The starting design was a 66-residue minibinder of three helices, set against dihydroneopterin aldolase from Paraburkholderia.

Target sequence: MNVIDKNVLERPHLAASEMDVIFIEGFEGDTVIGIDPDELTTPQPVRIDLWAGVPHSHACDTDRIFDTIDYSKVHTALESLLATHKLQLLEALAETIAQMLLVDFGAHWVRVSLAKPRKFANVKAVGVTIERTVRWP

Starting binder sequence: DERAEHERILEAFRRVNKQNMEKHGPKSKEVNAFRAAFAALQASESDDEVRAAYAKMREVVEKYSQ

A model of the two together, with the target as the first chain:
């Protein structure tokens, strides 16, 4: 019997030695997210960690494209997104962040981790981590 | 080759998207067209769907180029 594995296969991305990765680690903000009754209208803390890869290129040698992914603008975009989104699911918010990095900021590979710290008293955090790459035929 | 052609499309797509973001803002209809085309690429499941998504991306680039 064949088992259909819906999302196990990902396109290969560039080898790690061929990408430069920028990151934001430990971003904290408040947002309305989740479907539990106590989450529907009250902002709660979320933690965001993200990594965005760009191809290693000649521009790194000339200092002209170190600004290809401007993490200050990513930070501003994250604050705006947390304040204005209409999403309910943490997975959907993570996907939105991933698409922003791939499309608006030029990443070829991204990893996005979103967490609700202390959603349960005996749990440090619950959340989702996704990876996305630019797709090729 | 095909991979090189699609790389050229993606490079142009990102460049023109950035120009439209600067001109019209990140919530403009122009930028939303770029996001929709890229979302279609990410939702593609077959090689033919990926090829069609790149063709659509080229159309969006051509429509919103200066």
């Amino acid at each position: 019997m064949n088992v259909i594995d819906k999302n196990v296969l990902e396109r290969p991305h560039l080898a790690a030695s061929e990408m430069d990765v920028i990151f934001i680690e430990g971003f904290e903000g408040d947002t309305v997210i989740g479907i539990d009754p106590d989450e529907l209208t009250t902002p709660q803390p979320v933690r965001i960690d993200l990594w965005a890869g760009v191809p290693h290129s000649h521009a790194c040698d000339t200092d002209r494209i170190f600004d290809t992914i401007d993490y200050s603008k990513v930070h501003t975009a994250l604050e705006s997104l947390l304040a204005t989104h209409k999403l309910q699911l943490l997975e959907a918010l993570a996907e939105t962040i991933a698409q922003m990095l791939l499309v608006d900021f030029g990443a070829h590979w991204v990893r996005v981790s979103l967490a609700k710290p202390r959603k349960f008293a005996n749990v440090k955090a619950v959340g989702v981590t996704i990876e996305r790459t630019v797709r090729w035929p | 080759d095909e991979r090189a052609e699609h790389e050229r499309i993606l490079e142009a797509f990102r460049r023109v998207n950035k120009q439209n973001m600067e001109k019209h803002g990140p919530k403009s209809k122009e930028v939303n067209a770029f996001r929709a085309a890229f979302a279609a690429l990410q939702a593609s499941e077959s090689d033919d769907e990926v090829r069609a998504a790149y063709a659509k991306m080229r159309e969006v680039v051509e429509k919103y180029s200066q």

The binder held the target's C-terminal tail and the end of a nearby helix. Binder residues R3, H6, E7, L10, V50 and Y54 surrounded the tail's W136, while Q42, S44 and Y54 hydrogen-bonded to its R135. At the target helix, binder F38 lay against L102 and V103, R35 paired with D104, and R14 reached into the loop beyond. All structures and changes in binding described here were computed, and none was checked by experiment.

Each candidate was compared with the reference, the best design up to that point. The first carried R35N, and the predicted consequence was preserved binding. In helix 2, the arginine's salt bridge to target D104 gave way to a glancing contact with Q99, suggesting that the charge pair contributed little. The mutation was not kept.

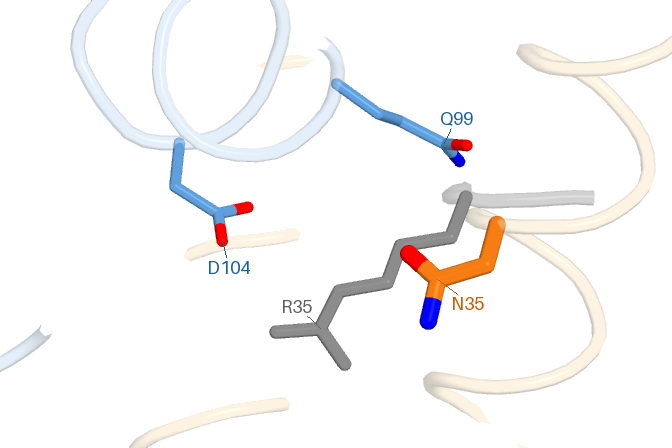
R35N near target Q99 and D104, with the old side chain in gray, the new one in orange and target residues in blue. Throughout, dashed lines are the polar contacts of just the one model drawn; the description keeps to bonds found in a majority of the models.

For the R3P variant, the computed strength of binding shrank. R3, near the start of helix 1, had rested against target W136. The variant could not be placed reliably, so its contacts were unknown, but proline probably could not stand in for the long arginine side chain.

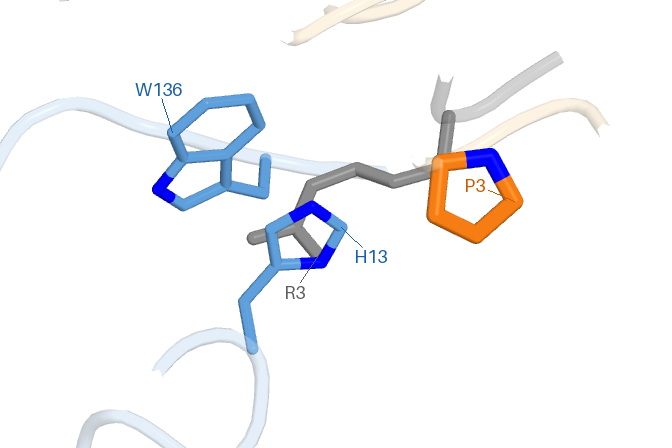
R3P, shown with target H13 and W136.

Adding S44A to the binder was expected to make binding no different. This loop residue hydrogen-bonded to target R135 through its own backbone, and alanine kept that bond, so the hydroxyl appeared dispensable. Binder R35 gained a contact with target V103, but the reference stayed as it was.

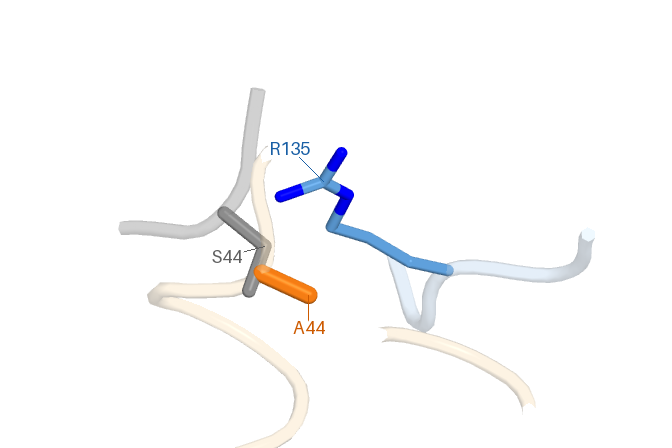
S44A beside target R135.

The modelled interaction between the target and the E7D variant suffered greatly. E7 in helix 1 had lain against target W136, and the variant had no dependable placement. Aspartate retains the charge but is a methylene shorter and less suited to helices, so lost reach or helix stability may have been responsible.

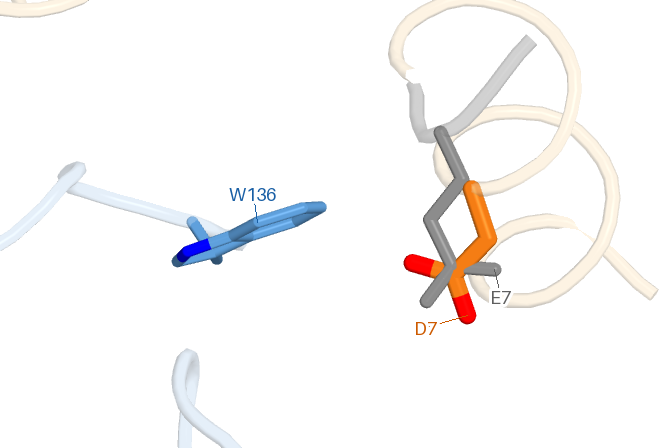
E7D beside target W136.

The predicted consequence of R51V was weakened binding. Valine in helix 3 still touched the target's terminal P137, as arginine had, but binder D47 lost its contact with that proline. The arginine may have helped to position the acidic D47, one turn away.

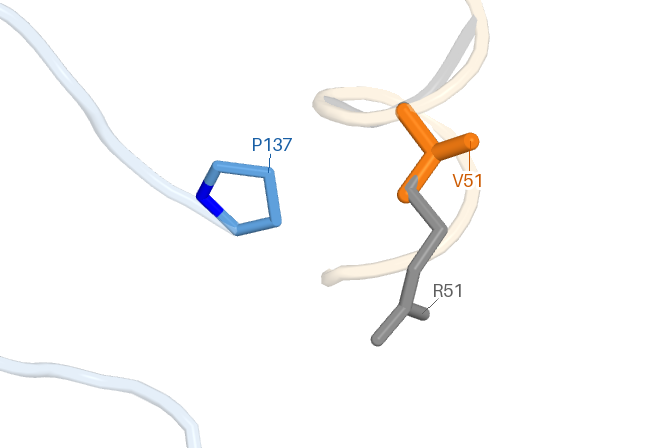
R51V beside target P137, with the old binder laid onto the new pose.

For the F38T variant, the expected strength of binding fell. The phenyl ring in helix 2 had covered target L102 and V103, and with threonine the binder's position became uncertain. A small, polar side chain was presumably a poor cover for this hydrophobic patch.

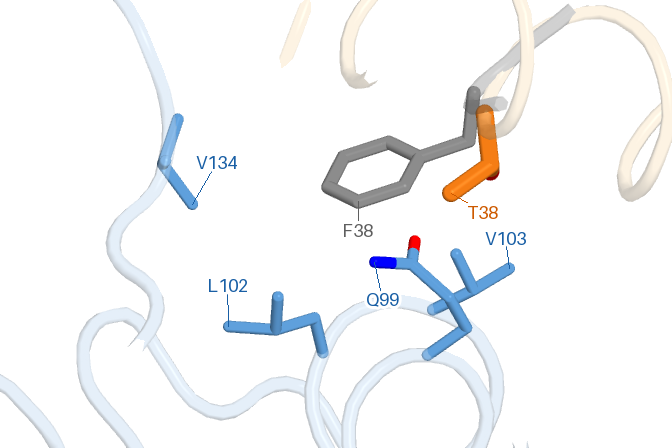
F38T laid onto the earlier design's pose, with target Q99, L102, V103 and V134.

Adding V50T was predicted to make binding tighter. Threonine has nearly the shape of valine, with a hydroxyl in place of a methyl group, and from helix 3 it touched the same target residues, W136 and P137. The contacts therefore did not explain the gain. This candidate became the reference, and T50 was carried forward.

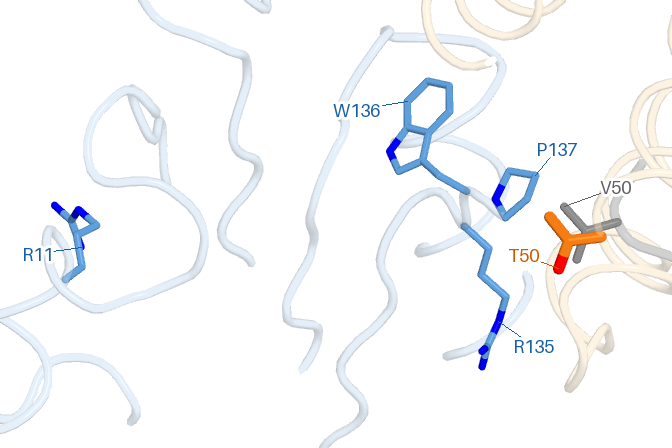
V50T, shown with target R11, R135, W136 and P137.

The computed interaction between the target and the H6Q variant was essentially unaffected. Glutamine in helix 1 met target W136 and P137 as histidine had, suggesting that a ring was unnecessary here. Binder F38 also came into contact with target Q99. The mutation was not retained.

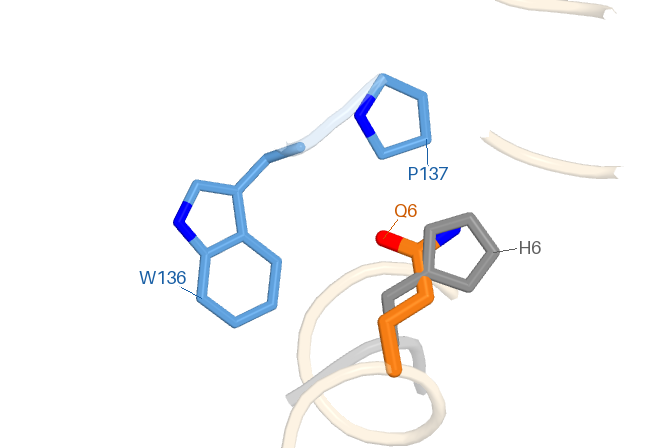
H6Q beside target W136 and P137.

N17G resulted in weaker predicted binding. In the reference, N17 of helix 1 hydrogen-bonded to target D104. Glycine made no lasting contact, and binder M21 lost its hold on D104 as well. Both the missing side chain and glycine's tendency to loosen helices could have contributed.

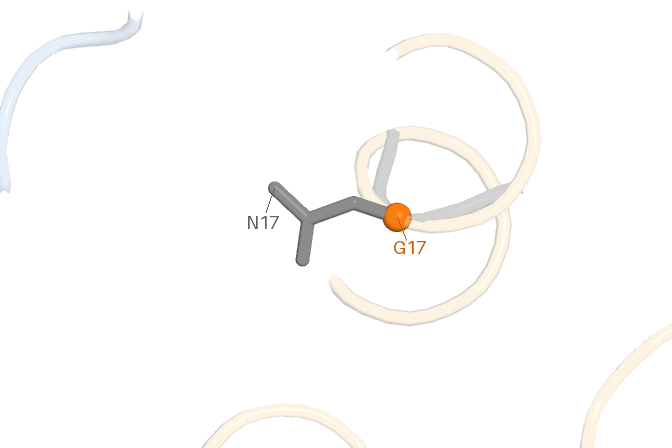
N17G, with the old binder laid onto the new pose.

For the T50L variant, the modelled strength of binding persisted. Leucine kept the contacts with target W136 and P137 and extended to R135, while binder L41 lost touch with R135. Binder N17 gained a hydrogen bond to the backbone of target V103. These changes may have offset one another, and T50 stayed.

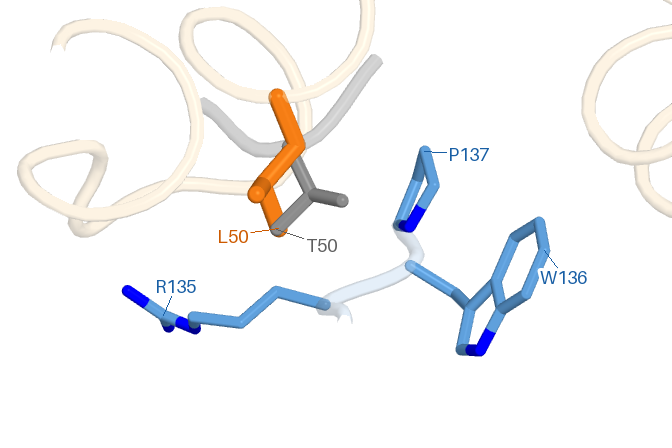
T50L beside target R135, W136 and P137.

Adding R51L was expected to make binding weaker. Like valine before it, leucine preserved the contact with target P137 while binder D47 lost its own. The same result from hydrophobic residues of different shape suggested that arginine's charge or length mattered, perhaps because the target's terminal carboxylate lay nearby.

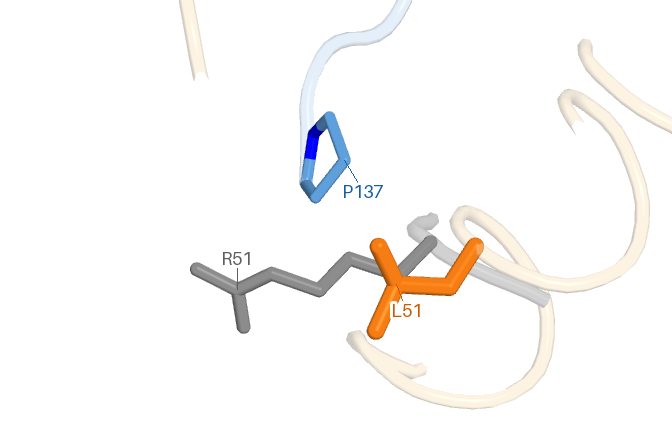
R51L beside target P137.

The predicted interaction between the target and the R3I variant suffered severely. Isoleucine did not sustain the arginine's contact with target W136, and the backbone of binder Q42 lost its hydrogen bond to target R135. Together with R3P, this suggested a need for arginine's reach, and possibly for the attraction between a positive charge and an indole ring.

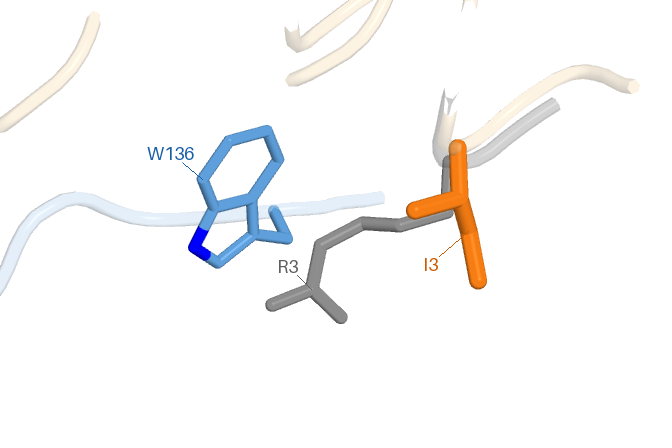
R3I, shown with target W136.

The computed consequence of L41I was greatly weakened binding. Both isomers touched target R135 from helix 2, and the variant even added contacts, from binder F13 to target V103 and from binder F38 to target V134. The contacts left the loss unexplained, although branching close to the backbone may have fitted this helical site poorly.

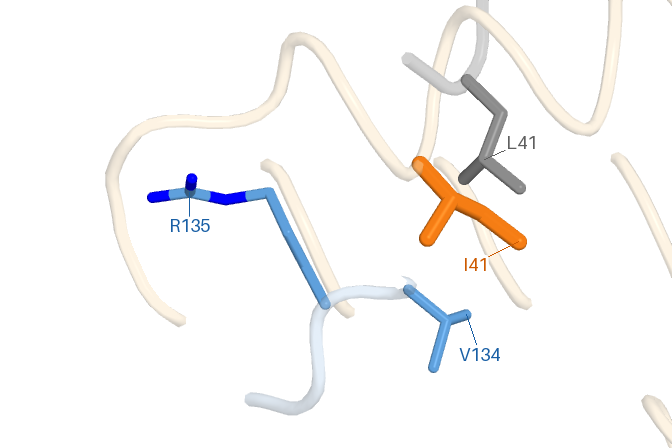
L41I beside target V134 and R135.

For the S44L variant, the predicted strength of binding shrank sharply. Serine had made a backbone hydrogen bond to target R135, whereas leucine yielded no trustworthy arrangement of the complex. Since alanine had been tolerated, added bulk in the loop was a likelier cause than loss of the hydroxyl.

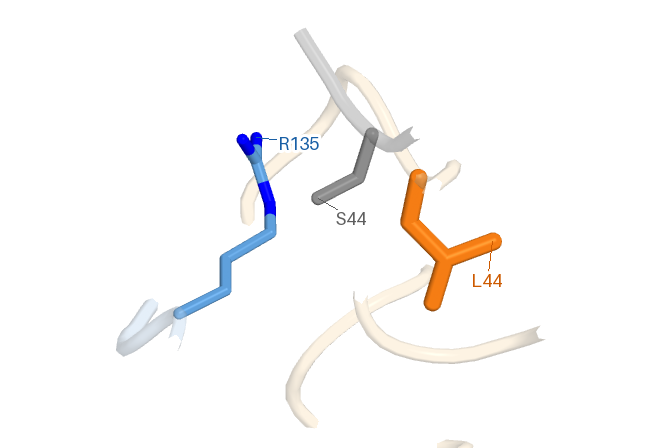
S44L, shown with target R135.

Adding R14Y was predicted to make binding much tighter. From helix 1, tyrosine kept the hydrogen bonds to the backbone of target L102 and A107 and the contact with G106, and it lay against H108 where arginine had hydrogen-bonded to it. Binder N17 gained a hydrogen bond to the backbone of target V103, while binder R35 and F38 gained contacts with target V103 and V134, respectively. A rigid ring tipped with a hydroxyl plausibly satisfied the same backbone groups while fitting the surface more closely. This candidate, carrying both R14Y and V50T, became the reference.

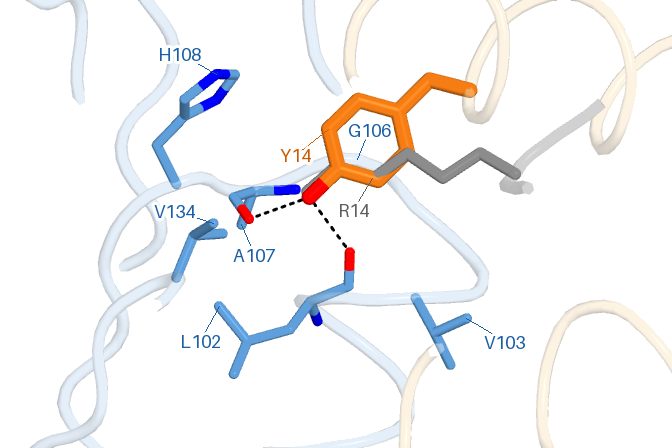
R14Y among target L102, V103, G106, A107, H108 and V134.

The modelled interaction between the target and the Q42L variant suffered greatly. In the reference, the glutamine side chain in helix 2 hydrogen-bonded to the backbone of target T133 and R135. Leucine kept only the bond from its own backbone to R135. New contacts, from leucine to target L102 and from binder T50 to target R135, apparently could not make up for the missing amide.

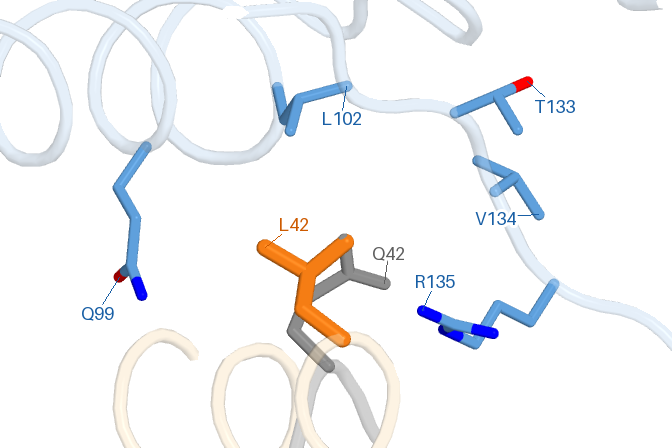
Q42L among target Q99, L102, T133, V134 and R135.

The expected consequence of N17D was much weaker binding. N17 had hydrogen-bonded to the backbone of target V103, and the variant could not be positioned with confidence. Aspartate lacks asparagine's donor group and would bring a negative charge near target D104, either of which could account for the loss.

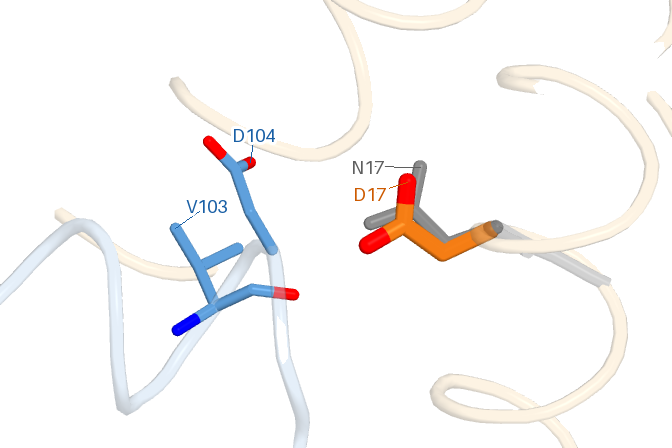
N17D laid onto the earlier design's pose, with target V103 and D104.

The best design overall thus combined R14Y and V50T. Its interface was modelled with confidence, and it was predicted to bind far better than the starting design.

Final binder sequence: DERAEHERILEAFYRVNKQNMEKHGPKSKEVNAFRAAFAALQASESDDETRAAYAKMREVVEKYSQ

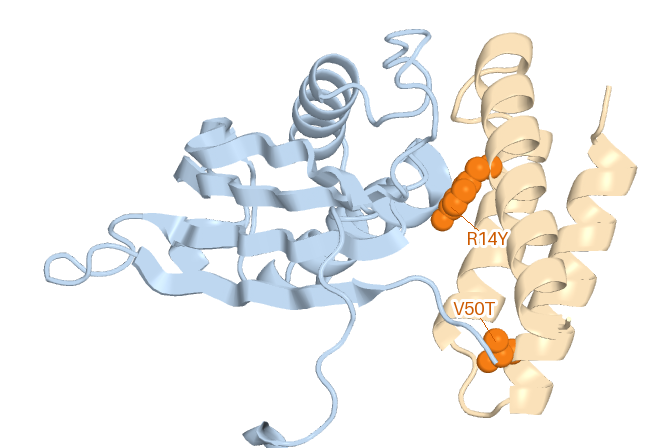
The final complex, with the target in pale blue, the binder in pale orange, and the changed binder side chains Y14 and T50 as orange spheres.

At the target's helix end and adjoining loop, the predictions favored aromatic packing combined with hydrogen bonds to the backbone. On the binder, this meant tyrosine at position 14, a large hydrophobic ring at 38 over target L102 and V103, and a neutral hydrogen-bond donor at 17. Along the target's tail, they favored an amide at binder position 42 to engage the backbone, leucine at 41 against target R135, and the long side chains of binder R3, E7 and R51 around target W136 and P137. Binder position 50 did better with threonine than with valine, and about as well with leucine as with threonine.

The predictions tolerated glutamine at binder position 6, asparagine at 35 and alanine at 44. They disfavored shorter side chains at 3, 7, 38 and 51, glycine or an acid at 17, isoleucine at 41, a hydrophobic replacement at 42 and bulk at 44. Extra contacts alone were no assurance of tighter predicted binding.